The target was the PsbP C-terminal domain-containing protein from Microcoleus sp. FACHB-831.

Target sequence: MAIMGVIAIAGVTPAVQATDANRGKVIEKLARAANPNLSTYQNAAFKLSIQYPRTWRKQEQITGLLVMFLSPKESNADKFQENLNILVRPLARPATLAEATKLGTQQMKEMLSDFKLISSKTTTLGNSPANQIVFTGKQGKFNLKWMQTYTIKNKKIYVLTYTAEVGKYSTFLGTIQKTLNSFRLN

Starting nanobody, numbered sequentially along its chain: QVQLQESGGGLVQAGGSLKLSCTASGLKIRLYTLGWFRQIARKKREFVASIMNPLIAPNYLDSVKGRFIISRDDAKNTLYLQMNSLKPEDTAVYYCAAFSRGKPTITDDSSGYWGQGTQVTVSS

Predicted complex (target, then binder):
Amino acid sequence: MAIMGVIAIAGVTPAVQATDANRGKVIEKLARAANPNLSTYQNAAFKLSIQYPRTWRKQEQITGLLVMFLSPKESNADKFQENLNILVRPLARPATLAEATKLGTQQMKEMLSDFKLISSKTTTLGNSPANQIVFTGKQGKFNLKWMQTYTIKNKKIYVLTYTAEVGKYSTFLGTIQKTLNSFRLN
Amino acid sequence: QVQLQESGGGLVQAGGSLKLSCTASGLKIRLYTLGWFRQIARKKREFVASIMNPLIAPNYLDSVKGRFIISRDDAKNTLYLQMNSLKPEDTAVYYCAAFSRGKPTITDDSSGYWGQGTQVTVSS
């Protein structure tokens, strides 16, 4: 299995999932009633929640990531699983979304073979202002497309990254958008 | 060819200070997440500190927080670790490492470069 798009520092303390039992249970119950094909991930330490497709696999013990959701394997020849991951990092100083976008885009341009920025726009994430970038590039034998949506709140940056092979990107985009729309940051 | 070379290790009394350096060649550290790790003999290598781009706060092993300071000088292509209030349990071989964020795999060996290490010995 290939897990693409984010490389984190080995040895960071993994996020330990904890629940706000009262708040989390009410939110999960309402979500299940409205969308029976979705599961809920909650993280009390970072006060966030998100809904993801019930058929996707959740992984939490990945160095540097809070959590990753992996698409179902489509065949035995499928060498890449599309995924959505969440990265949360404290900021060293106050920063704007424009600064984060400029720095992040420049870093990707310098790191990826055949980097191409497809779009960059403002949006919302968890009712906070957010930026979203879409870009492509080559890594090894894979031609990949990423959509990164990120917001700054509580002196932290929250980055949600959808990674797919180019030919599969549109397959899960509608599902990913529903998942992004369910993100809550308290 | 990529090389990371640590320096600045040595023998120091408890309570003393050392500053480690890691100079890179064959890559621009500006493009990498950088870290310090340490290994006590016959034990697993453990995380000490990391630094990403200038917007992201450095991360530290809890037992070194407040005593160690990671920093970088992208113009000199050099990573630093200022180690203060050293204790005998800080005795280890210290390694620097560089990790790319854009690689298609997440295995540490396939996405990271490592130095050869520098010995730090803290006497009681």

All structures and binding outcomes here were computed, not measured.

G102L, in the binder's CDR3, left the predicted hold on the target tighter than that of the starting design. The glycine had grazed target M111 and Q139, whereas the leucine found no stable partner as the binder repositioned, so its contacts did not explain the gain. This mutant became the current lead.

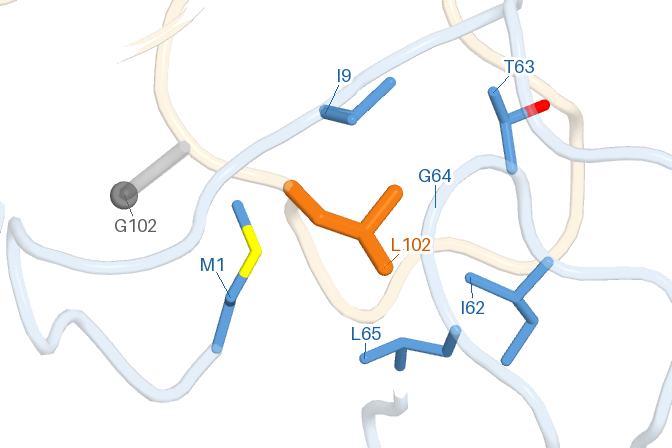
G102L near target I62, T63 and L65 (blue), with the old side chain gray, the new one orange and the old binder laid onto the new pose. These views use one predicted model apiece and draw its polar contacts as dashes; only those that persist from model to model count as bonds in the text.

Here is what I56T, T105K and D108N did together: they lowered predicted affinity. In CDR2, threonine 56 still lay against target R89, though with less nonpolar surface than isoleucine, and neither new CDR3 residue held a contact. The binder moved, separating its N53 from target L103 and its L55 from target A95. Those losses may have mattered, but no single edit could be blamed.

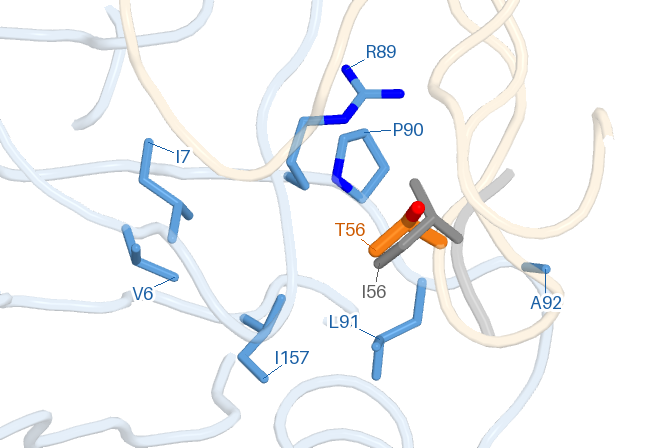
I56T beside target R89, P90 and I157.

According to the prediction, K103R made the binder no better or worse at holding the target. This CDR3 lysine had only brushed target M1, and arginine kept the charge without settling on a partner. The current lead still carried G102L alone.

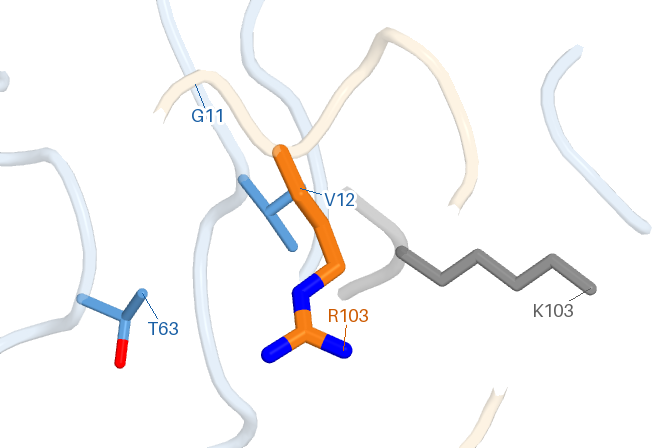
K103R near target G11, V12 and T63, with the old binder overlaid on the new pose.

R30E with P104R and I106T was a large loss for predicted binding. The mutant could not be placed reliably on the target. Binder R30, in CDR1, had formed a salt bridge with target E110, so reversing its charge plausibly turned attraction into repulsion. The CDR3 edits replaced residues with little or no contact, but could also have disturbed that loop.

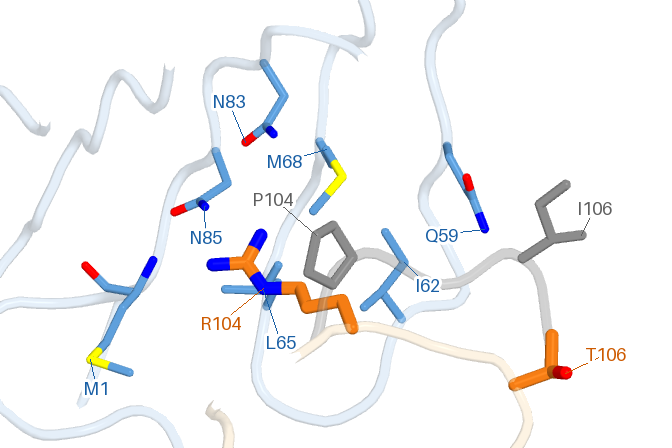
P104R and I106T near target M1, Q59, I62 and M68.

Under A57V, predicted affinity went down sharply, and no dependable bound arrangement emerged. Binder A57, in CDR2, had made a backbone-to-backbone hydrogen bond with target P90 and nestled against target P90 and A92. Backbones that close probably left too little room for a branched valine.

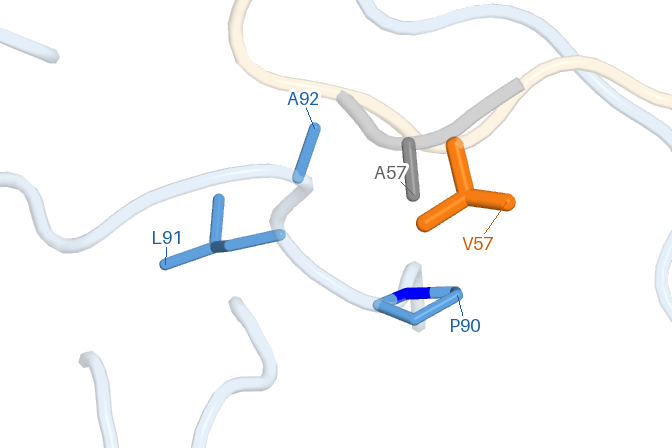
A57V beside target P90, L91 and A92.

L31F with L102I left the modelled hold looser than that of the current lead. In CDR1, phenylalanine 31 rested on target E110 as leucine had, while isoleucine 102 gained a contact with target Q139 in an altered binding position. These contacts did not account for the decline.

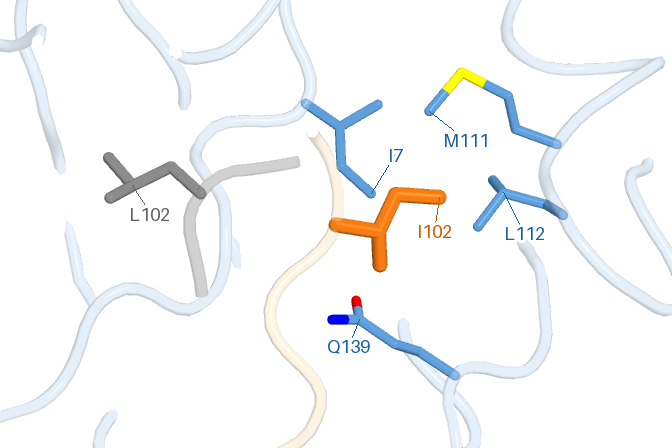
L102I near target M111, L112 and Q139, with the old binder overlaid on the new pose.

What L31I and I106V did was keep predicted affinity about unchanged. Binder residue 31 now reached target M111 as well as E110, residue 106 remained unengaged, and binder L55 slipped off target A95. The gain and loss may have offset each other, and neither edit was kept.

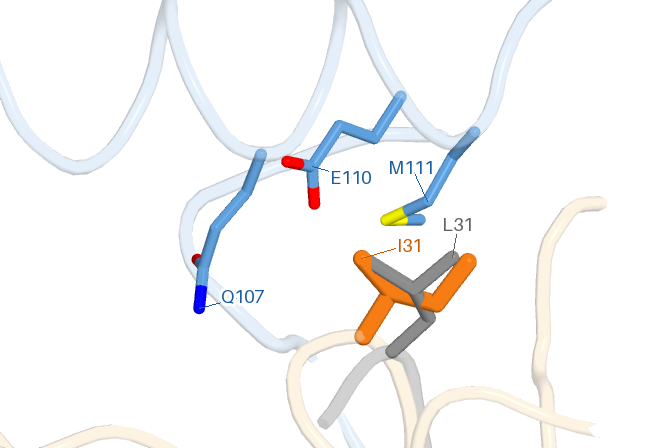
L31I beside target Q107, E110 and M111.

By the prediction, L31A with T33M made the binder worse at holding the target. Within CDR1, alanine 31 touched target M111 as well as E110, and residue 33 traded target I9 for A2, I3 and M4. As the binder moved, its R30 leaned on target E110 and its A57 gained a backbone hydrogen bond to target R89, but its N53 left target L103. Added contacts evidently did not ensure a better fit.

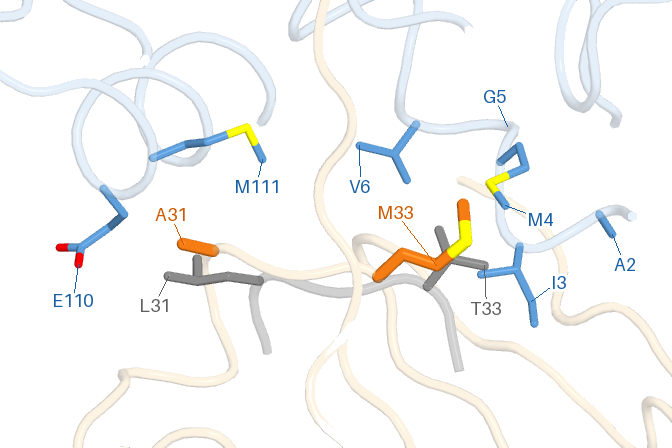
T33M and L31A with target A2, I3, M4, E110 and M111.

The combination of L55V, F99L and L102P was a large loss for computed binding. In CDR2, valine 55 retained the backbone hydrogen bond with target A92 and the contact with A95, but exchanged target L91 and A100 for E99 and L103. Neither edited CDR3 position engaged the target, and binder R101 lost target M111. The shorter valine may have filled its hydrophobic site poorly, although proline could also have reshaped CDR3.

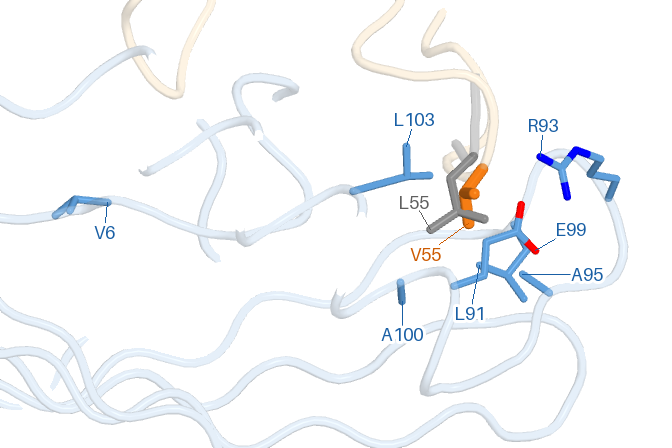
L55V among target L91, A95, E99, A100 and L103.

Under L31I and D108E, predicted affinity held steady. Isoleucine 31 again added target M111 to its E110 contact, and binder residue 108 had no lasting partner with either acid. Both swaps appeared tolerated, but neither was carried forward.

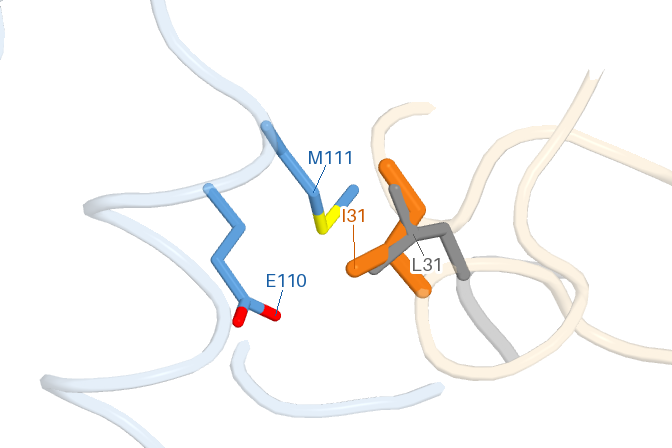
L31I beside target E110 and M111.

R30S, L102Y and K103E left the expected hold on the target looser. In a changed binding position, tyrosine 102 lay against target M111 and L112 and made a backbone hydrogen bond to target Q139, which glutamate 103 merely skimmed. Serine 30, however, gave up the salt bridge to target E110, a loss that may have outweighed the new packing.

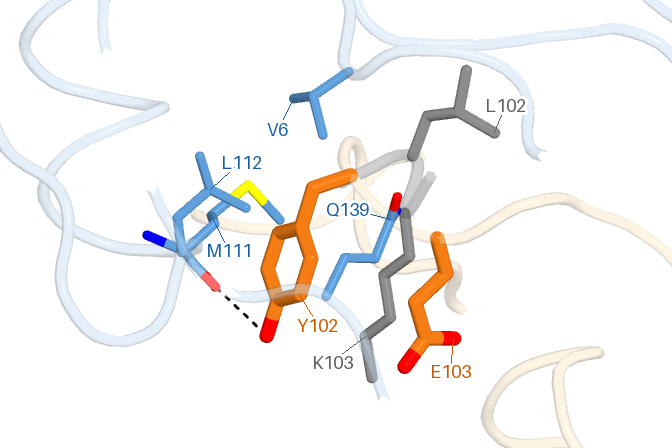
L102Y and K103E near target M111, L112 and Q139, with the old binder overlaid on the new pose.

Here is what R30Q did alone: it lowered predicted affinity. The binder shifted, and the salt bridge to target E110 dwindled to a glancing contact. Because glutamine is polar but shorter and uncharged, this single edit suggested that arginine's charge and reach mattered, in keeping with the mutants containing R30E and R30S.

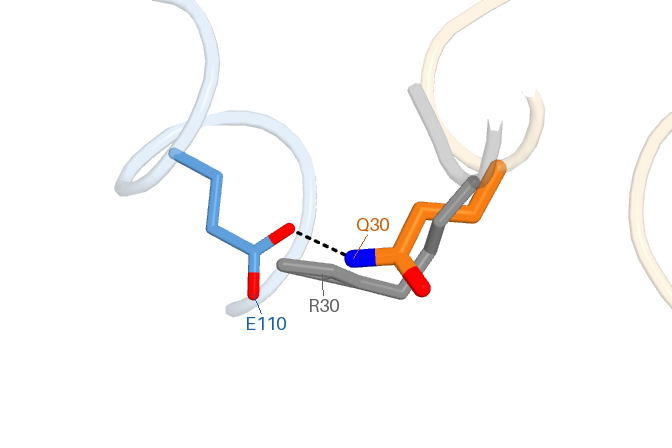
R30Q beside target E110.

According to the prediction, M52E with P104L made the binder better at holding the target. In CDR2, methionine 52 had rested on target I7 and A8. With the binder repositioned, glutamate instead formed a salt bridge with target R89 and hydrogen-bonded to the backbone of target G11. In CDR3, proline 104 had scarcely reached target M1, whereas leucine settled against target M4, V12 and L65. Charge pairing, hydrophobic packing or both could have helped. Both edits joined G102L in the current lead.

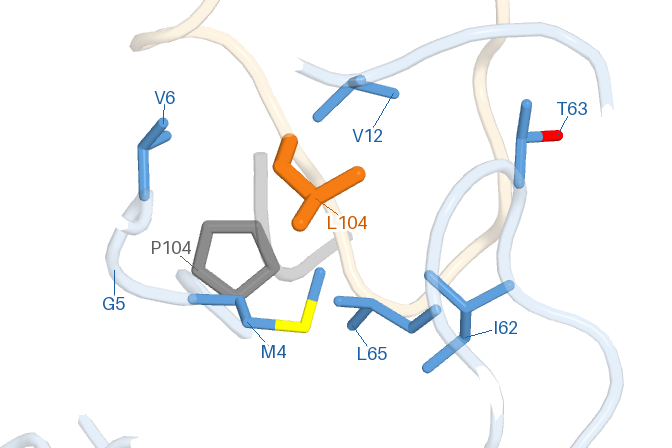
P104L near target M4, V12 and L65, with the old binder overlaid on the new pose.

L55Y with L104N and I106V was a large loss for predicted binding. Tyrosine 55 kept the backbone bond to target A92 but left target L91, A95 and A100 for R93 and L103, perhaps because its ring was too bulky. Polar asparagine 104 lost the leucine's hydrophobic partners, and valine 106 lost a contact with target L70. Binder L102 gained target M108, but any of those losses could have outweighed this.

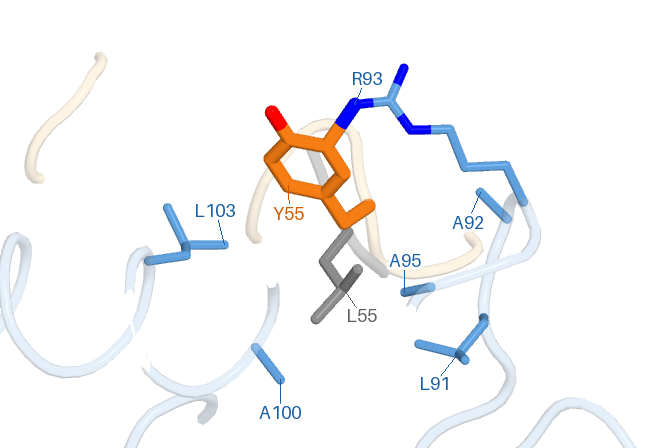
L55Y among target L91, R93, A95, A100 and L103.

Under N53D and A57P, both in CDR2, computed affinity went down steeply. Binder residue 53 exchanged target I9 and L103 for M1. Proline 57 still touched target P90, along with L91 and A92, but the backbone hydrogen bond vanished, as expected for a residue with no amide hydrogen. Amid wider rearrangement, binder L55 lost target A100. The broken bond was a likely cause, though N53D could have contributed.

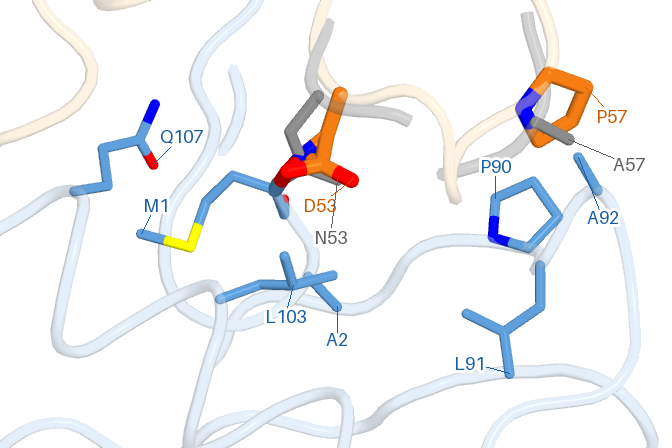
N53D and A57P with target M1, P90, L91, A92 and L103.

R30N, L31F and L104I left the predicted hold looser than that of the current lead. Asparagine 30 could not sustain the salt bridge to target E110, isoleucine 104 made only faint contacts where leucine had packed, and binder R101 lost its hydrogen bond to target Q107. Phenylalanine 31 added target M111, apparently without making up the difference.

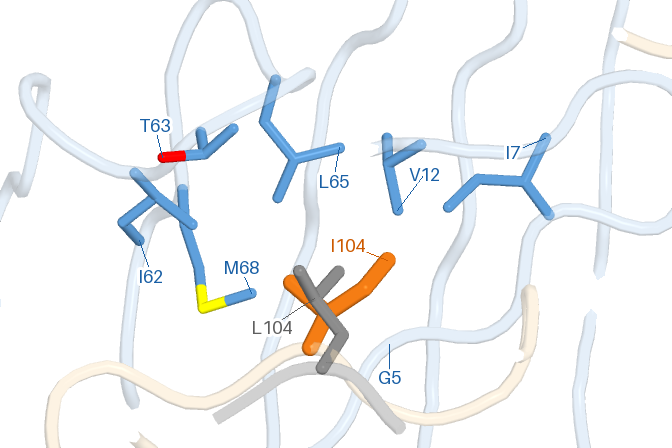
L104I near target I7, V12, I62 and L65.

What P54E, S100P and K103R did together was raise predicted affinity. In CDR2, glutamate 54 rested against target L103, which proline had only grazed. Binder residue 100 stayed without a partner, though proline may have stiffened CDR3, and arginine 103 made light contacts around target I62 and Q139 that lysine had lacked. As the binder resettled, its N53, L102 and L104 gained packing against target Q107, M108 and Q139 respectively, while its L102 lost a backbone hydrogen bond to target Q139. K103R alone had been neutral in an earlier background, and no individual edit could be credited. All three were kept.

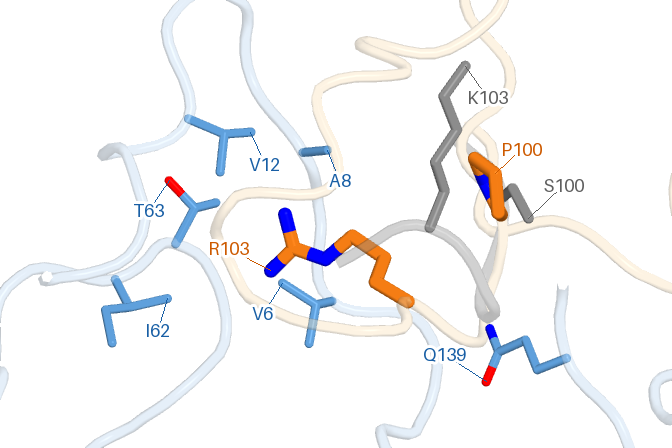
K103R and S100P near target V6, V12, I62, T63 and Q139.

The best design overall carried M52E, P54E, S100P, G102L, K103R and P104L. It was predicted to bind far better than the starting nanobody, with a confidently modelled interface.

Final sequence: QVQLQESGGGLVQAGGSLKLSCTASGLKIRLYTLGWFRQIARKKREFVASIENELIAPNYLDSVKGRFIISRDDAKNTLYLQMNSLKPEDTAVYYCAAFPRLRLTITDDSSGYWGQGTQVTVSS

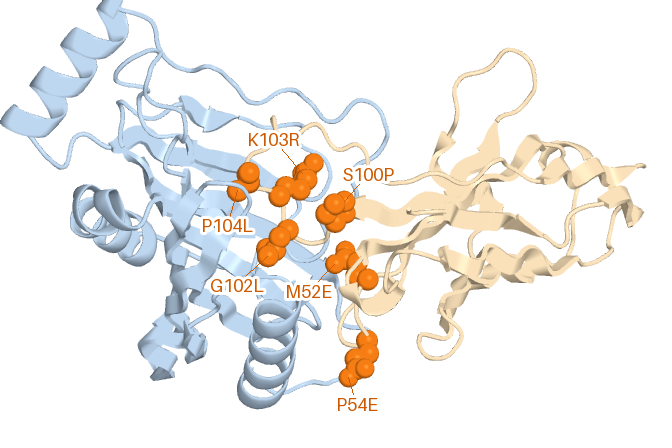
The whole final complex, with the target pale blue, the binder pale orange and side chains that differ from the start as orange spheres.

The predictions favored a binder whose CDR2 paired backbone to backbone with the target, binder L55 with target A92 and binder A57 with target P90. Position 57 appeared to need a small residue with a free backbone NH, and position 55 a leucine to fit target L91, A100 and L103. Binder N53 and E54 met target L103, and binder N53 and R101 hydrogen-bonded to target Q107. Complementary charges were also favored: arginine at binder position 30 for target E110 and, less certainly because it was never tested alone, glutamate at 52 for target R89.

Elsewhere, the favored side chains were aliphatic. Binder position 31 accepted leucine or isoleucine against target E110 and M111. In the final CDR3, L102 covered target M108, M111 and L112, binder L104 met target Q139 and F142, and binder I106 met target Q59, I62 and M68, although this loop's partners varied between models.

The clearest changes to avoid, on these predictions, were removing the positive charge at binder position 30 and placing valine at 57. Proline at 57, valine or tyrosine at 55, phenylalanine or alanine at 31, and replacements for the leucines at 102 and 104 also accompanied weaker predicted binding, though always alongside other edits.